The target is a bacterial thioredoxin-dependent peroxiredoxin.

Target sequence: MLKTGQKAPSFELPDATMEMVSLGRFKGKNKVVLFFYAHDSMPQCADEAINFSDREEDFLDQGAVLIGVSQDDVMCHADFCEANGLNAKLLSDVDGEVCKRYGVLHEKNSDGFKRTCVDRVTYIIDRQGVVRYAIPASLHGKEHIAEVLKLVKELN

Starting nanobody, numbered sequentially along the chain: QVQLQESGGGLVQAGGSLKLSCTASGLTSSIKAMGWFRQIARKKREFVASIRVRSGRTNYLDSVKGRFIISRDDAKNTLYLQMNSLKPEDTAVYYCAAYAIYTDGGRRIAEIYWGQGTQVTVSS

A model of the two together, with the target as the first chain:
Amino acid sequence: MLKTGQKAPSFELPDATMEMVSLGRFKGKNKVVLFFYAHDSMPQCADEAINFSDREEDFLDQGAVLIGVSQDDVMCHADFCEANGLNAKLLSDVDGEVCKRYGVLHEKNSDGFKRTCVDRVTYIIDRQGVVRYAIPASLHGKEHIAEVLKLVKELN
Amino acid sequence: QVQLQESGGGLVQAGGSLKLSCTASGLTSSIKAMGWFRQIARKKREFVASIRVRSGRTNYLDSVKGRFIISRDDAKNTLYLQMNSLKPEDTAVYYCAAYAIYTDGGRRIAEIYWGQGTQVTVSS
Repeated sequence: MLKTGQKAPSFELPDATMEMVSLGRFKGKNKVVLFFYAHDSMPQCADEAINFSDREEDFLDQGAVLIGVSQDDVMCHADFCEANGLNAKLLSDVDGEVCKRYGVLHEKNSDGFKRTCVDRVTYIIDRQGVVRYAIPASLHGKEHIAEVLKLVKELN
Repeated sequence: QVQLQESGGGLVQAGGSLKLSCTASGLTSSIKAMGWFRQIARKKREFVASIRVRSGRTNYLDSVKGRFIISRDDAKNTLYLQMNSLKPEDTAVYYCAAYAIYTDGGRRIAEIYWGQGTQVTVSS
């Protein structure tokens, strides 16, 4: 996990429409809520993305954009967004390099296989590109989203 | 690993039609989706249309729905964009893009390949 106060690592990743999204486009303009998760099909991850998307206007009112990142490909994100009526900006880090730079890509040993997994972590990045909060998804459901929104409101 | 070559751009009067083509070569079996993007003057490149290789499912920018038709010839590895009822606002450099997914050393890798672009100019 990244330390509070450090510069957020740069990235350039495609969204569900193949459009490249970079962190730099928001510098000087928006706070960024950057939430990492394992994959769209995992129920906890799907619920988180839906709950964030349901509150998107509340975050925009606070000058914050919502960006999700997983290892799902562009087509998977597009299907997920369509099936759930989401307009959320979900980025595809298929090779996991951005997840690794954010300290959320870990190797897990399951049933004798080594697999990479993305931890559920939400970063709140200020308008200057500095990590202000790193929030592990220890809260469930809408409580996580509410805590993230509370912290976003405390940033100017 | 994938090369894209666009053609079919040019000058056309408002209300006219133009058909763009994009031929893919190289590791074309890795291509999962293709699309058209455009860049107006000094603005950011914007999405226009996409098509999935396997399912044929399409998506369009709202402002071009009903006017533009994306299609693909699987046998020729060629992507098309039929542009009808063209407006001066459609003037841009149009880029072909291919989204490829392949495995290298047991790792999944995704890449977006771009053509060099073709100019479309719509005069009033």

None of these binders has been made or tested, so every structure and binding effect here is a prediction.

Q: Does valine in place of Ile112, in CDR3, make the nanobody a weaker binder?

A: No, predicted binding is about unchanged. Isoleucine rests on the target's Pro14 and Met18, and the shorter valine on Pro14 and Met20. Elsewhere, the binder's Phe37 gains contact with target Glu19, while its Arg107 loses a salt bridge to target Glu97. The starting design remains the reference.

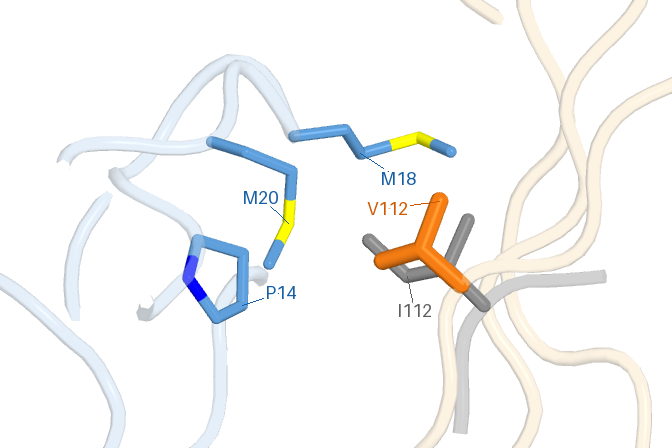
Valine in place of Ile112 near Pro14, Met18 and Met20, with the old side chain gray, the new one orange and target residues blue. Dashes in these pictures mark polar contacts in a single prediction; the text goes by what most predictions agree on, which may be fewer bonds.

Q: Suppose we swap in lysine for Arg57, in CDR2. Is that an upgrade?

A: Yes, a predicted upgrade. Both residues form salt bridges with Asp79 and Glu82 on a target helix, so positive charge is retained, but the contacts do not explain lysine's advantage. This variant becomes the reference.

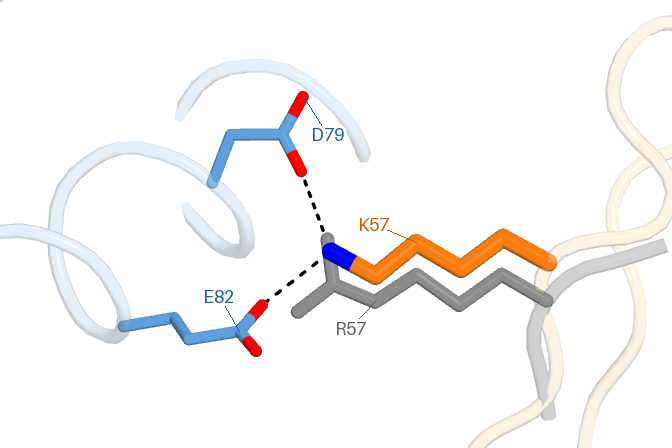
Lysine in place of Arg57, with target Asp79 and Glu82.

Q: Take three CDR3 mutations together: valine in place of Ala97, tyrosine in place of Ile101 and isoleucine in place of Ala110. Is the variant affinity-enhancing, affinity-reducing or neutral?

A: Strongly affinity-reducing, by prediction, with no reliable bound structure. In the reference, Ala97 grazes the target's Met18, Ile101 lies against its Asp73, and Ala110 against its Val94. All three replacements are bulkier, so crowding is plausible, but we cannot single one out.

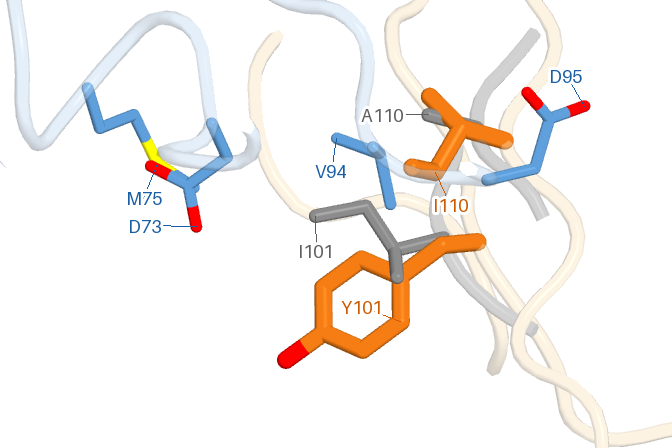
Tyrosine at 101 and isoleucine at 110, overlaid on the reference pose near target Asp73, Met75, Val94 and Asp95.

Q: Would aspartate in place of Tyr99, in CDR3, strengthen the grip?

A: No, the modelled grip is far weaker, and its geometry uncertain. Tyrosine contacts the target's Met18, Asp73, Val74 and Met75, and hydrogen-bonds to the Val74 backbone. Aspartate probably cannot span that patch, and would bring negative charge near Asp73.

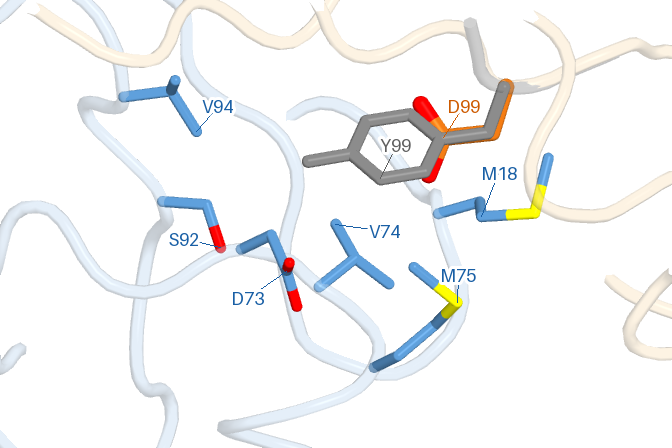
Aspartate in place of Tyr99, overlaid on the reference pose near target Met18, Asp73, Val74 and Met75.

Q: Consider valine alone in place of Ala110. Does it raise, lower or preserve binding?

A: It lowers predicted binding sharply, leaving no dependable placement. Alanine's methyl group already meets Val94 on a target loop, and there may be no room for a branched side chain.

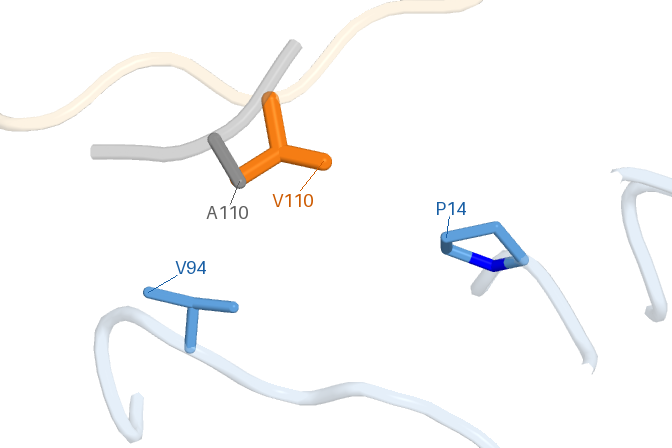
Valine in place of Ala110, with target Pro14 and Val94.

Q: Does threonine in place of Lys32, in CDR1, weaken the binder?

A: Yes, it is predicted to be much weaker, with no trustworthy complex. Lysine lies against the target's Met75, presumably using its long hydrocarbon stem. Threonine has neither that reach nor the charge.

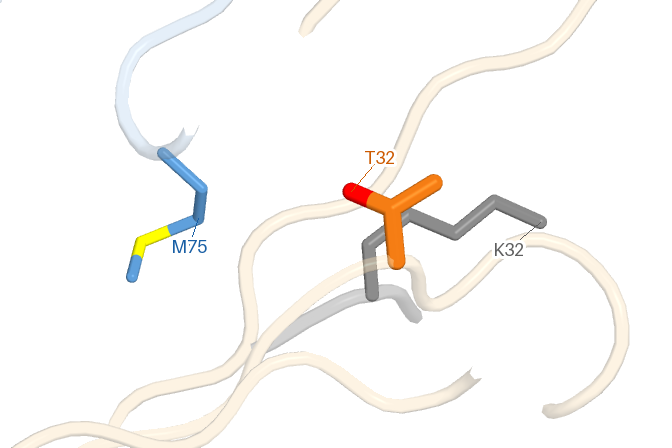
Threonine in place of Lys32, with target Met75.

Q: Suppose we put valine in place of Lys32, glutamate in place of Arg52 in CDR2, and asparagine in place of Ala110. Is that an upgrade?

A: No, a large predicted downgrade, without a settled pose. In the reference, Arg52 rests on the target's Met75, hydrogen-bonds to its backbone and pairs with Asp79, which would likely repel glutamate. The binder's contacts with Met75 through Lys32 and Val94 through Ala110 are also at stake, so the cause stays open.

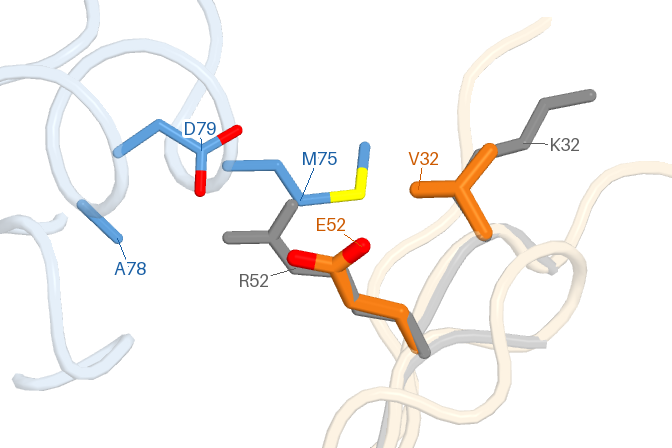
Glutamate at 52 and valine at 32, overlaid on the reference pose near target Met75, Ala78 and Asp79.

Q: How would you classify a variant with glutamine in place of Lys32, asparagine in place of Arg52 and arginine in place of Lys57: enhancing, reducing or neutral?

A: Heavily affinity-reducing in the prediction, which finds no convincing arrangement. Arginine at 57 has already proved able to bridge the target's Asp79 and Glu82. Suspicion therefore falls on the other two mutations, which shorten both side chains on target Met75 and remove positive charge near an acidic helix.

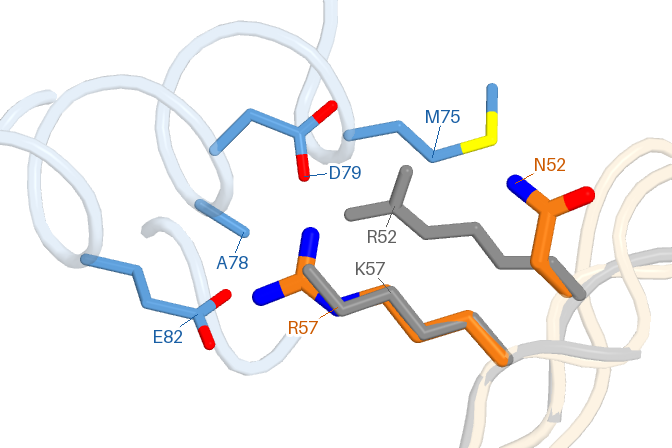
Asparagine at 52 and arginine at 57, overlaid on the reference pose near target Met75, Ala78, Asp79 and Glu82.

Q: Would leucine in place of Tyr99 tighten the hold on the target?

A: No, the predicted hold loosens greatly, and no clear docking emerges. Leucine is nonpolar, like the target's Met18, Val74 and Met75, but lacks tyrosine's ring and hydroxyl. Hydrophobicity alone seems insufficient.

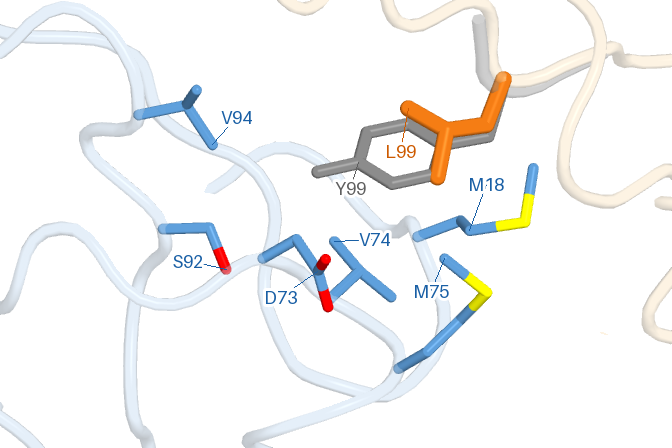
Leucine in place of Tyr99, overlaid on the reference pose near target Met18, Asp73, Val74 and Met75.

Q: Consider serine in place of Ala110. Does binding rise, fall or hold?

A: Predicted binding falls steeply. Serine still touches the target's Val94, so the contacts do not explain the loss. Perhaps even an added hydroxyl is too much in a tight, nonpolar spot.

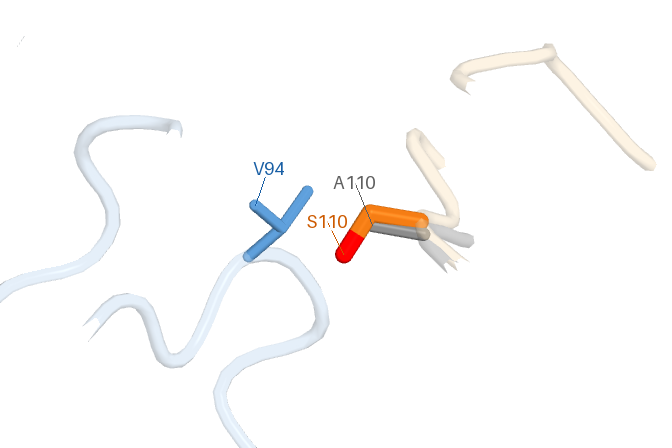
Serine in place of Ala110, with target Val94.

Q: Does arginine in place of Tyr99 make a weaker binder?

A: Yes, far weaker by prediction, and the binder cannot be placed with confidence. Arginine could in principle pair with the target's Asp73, but a flexible, charged chain probably substitutes poorly for a ring among methionines and valine.

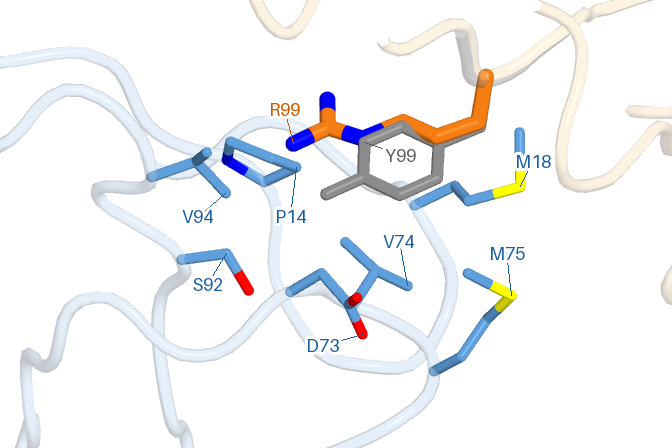
Arginine in place of Tyr99, overlaid on the reference pose near target Met18, Asp73, Val74 and Met75.

Q: Suppose lysine takes the place of Arg108, in CDR3. Is that an upgrade?

A: No, it is predicted to be more of a wash. Lysine keeps the contact with the target's Val94 but gives up the salt bridge to Asp73, suggesting that this bridge contributes little. The reference keeps arginine.

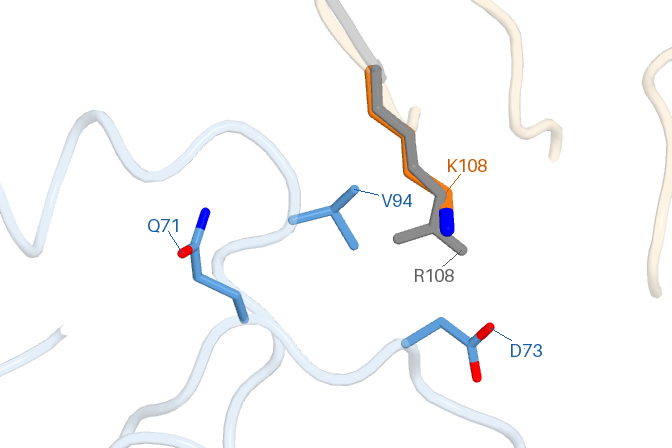
Lysine in place of Arg108, with target Gln71, Asp73 and Val94.

Q: Is alanine in place of Lys57 affinity-enhancing, affinity-reducing or neutral?

A: Severely affinity-reducing, as computed, with the bound position left in doubt. Alanine cannot bridge to the target's Asp79 and Glu82. Since both lysine and arginine can, a long, positive side chain appears to be what matters.

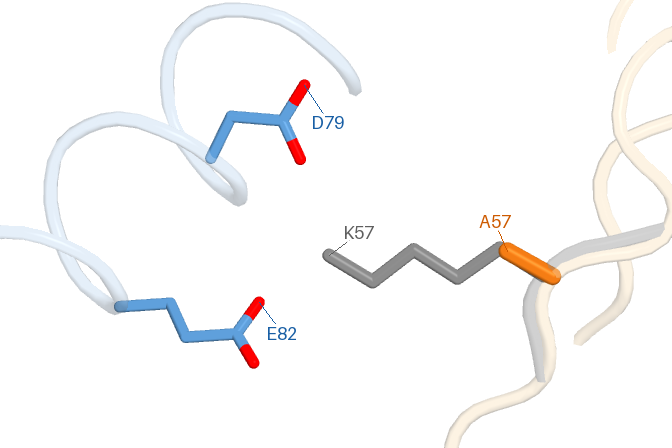
Alanine in place of Lys57, overlaid on the reference pose near target Asp79 and Glu82.

Q: Would lysine in place of Ile101 strengthen the grip?

A: No, it greatly weakens the predicted grip. Lysine keeps isoleucine's contact with the target's Asp73 and even adds a salt bridge to it. However, the binder's Tyr99 loses its hydrogen bond to target Val74, so the new pairing may cost a more valuable one.

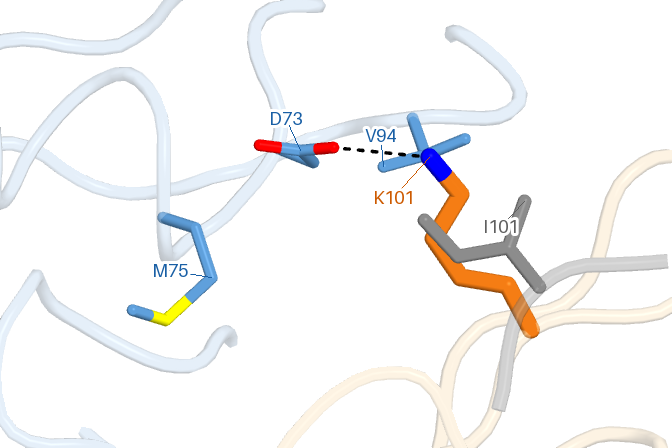
Lysine in place of Ile101, with target Asp73, Met75 and Val94.

Q: Consider phenylalanine in place of Tyr99. Does it raise, lower or preserve binding?

A: It lowers modelled binding drastically, and no credible complex forms. Only the hydroxyl is removed, which suggests that this group, probably through the bond to the target's Val74 backbone, is crucial.

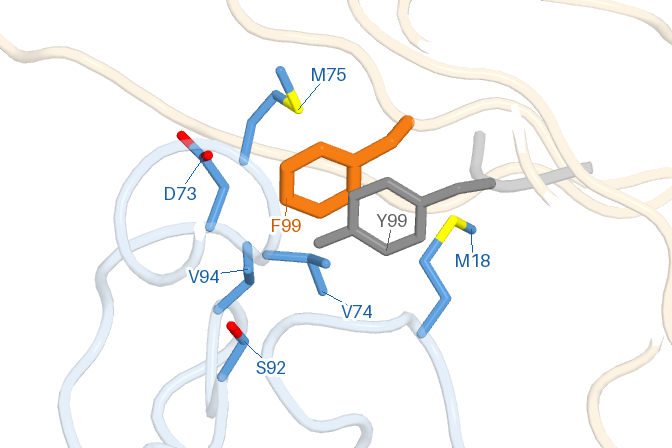
Phenylalanine in place of Tyr99, with target Met18, Asp73, Val74 and Met75.

Q: With Lys57 now present, does valine in place of Ile112 make a weaker binder?

A: No, a stronger one in this prediction. Valine again keeps the target's Pro14 and trades Met18 for Met20, this time without costing the binder's Arg107 its salt bridge. That may explain the difference, though the earlier neutral result calls for caution. Val112 joins Lys57 in the reference.

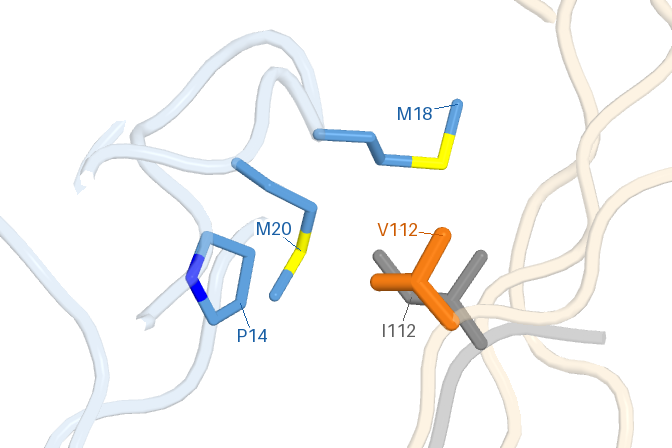
Valine in place of Ile112, with target Pro14, Met18 and Met20.

Q: Suppose we combine isoleucine in place of Thr28 and methionine in place of Ala33, both in CDR1, with glycine in place of Ala110. Is that an upgrade?

A: Yes, an upgrade in predicted binding. Alanine at 33 only brushes the target's Met18 and Met75, whereas methionine nestles against both and Val74. Glycine makes only glancing contact with target Val94, and neither residue at 28 steadily touches the target. Fuller hydrophobic packing is a plausible reason, but no mutation is tested alone. All three enter the reference.

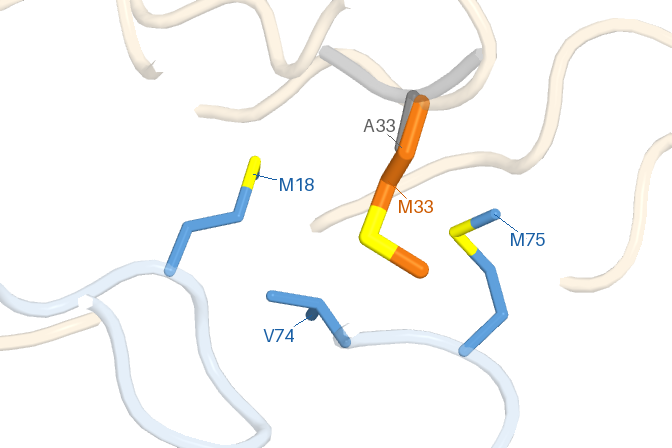
Methionine in place of Ala33, with target Met18, Val74 and Met75.

Q: How would you classify isoleucine in place of Tyr99: enhancing, reducing or neutral?

A: Strongly affinity-reducing, by prediction, with no well-defined complex. Like leucine, isoleucine lacks both the ring that covers the target's Met18, Val74 and Met75 and a hydroxyl to bond with the Val74 backbone. Tyrosine stays.

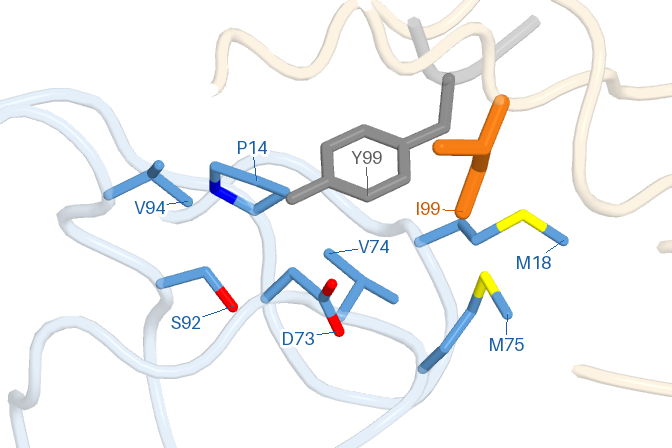
Isoleucine in place of Tyr99, with target Met18, Asp73, Val74 and Met75.

The best design carries Ile28, Met33, Lys57, Gly110 and Val112. Its modelled interface is confident, and it is predicted to bind far better than the starting nanobody.

Final sequence: QVQLQESGGGLVQAGGSLKLSCTASGLISSIKMMGWFRQIARKKREFVASIRVRSGKTNYLDSVKGRFIISRDDAKNTLYLQMNSLKPEDTAVYYCAAYAIYTDGGRRIGEVYWGQGTQVTVSS

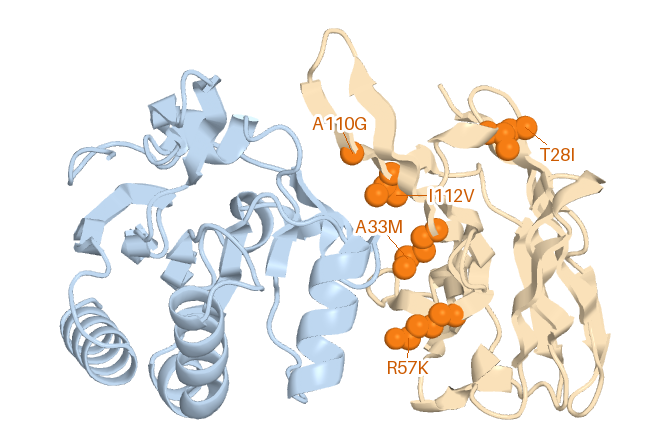
The final complex, with the target pale blue, the binder pale orange and side chains that differ from the start as orange spheres.

The predictions favor a binder that covers the target's Met18, Val74 and Met75 with tyrosine at 99, hydroxyl included, and keeps the long Lys32 on Met75. Methionine at 33 extends that packing, though its own contribution is unproven. Opposite the target's Asp79 and Glu82, they favor positive charge, with lysine at 57 and arginine retained at 52. Binder position 110, facing target Val94, appears to need alanine or glycine. Position 101 does best as isoleucine, 112 suits a compact nonpolar residue against target Pro14 and Met20, and 108 accepts arginine or lysine.

The changes to avoid, by these predictions, are replacing Tyr99, shortening Lys32, removing the charge at 57, enlarging the side chain at 110, and gaining a salt bridge at 101 at the expense of tyrosine's hydrogen bond.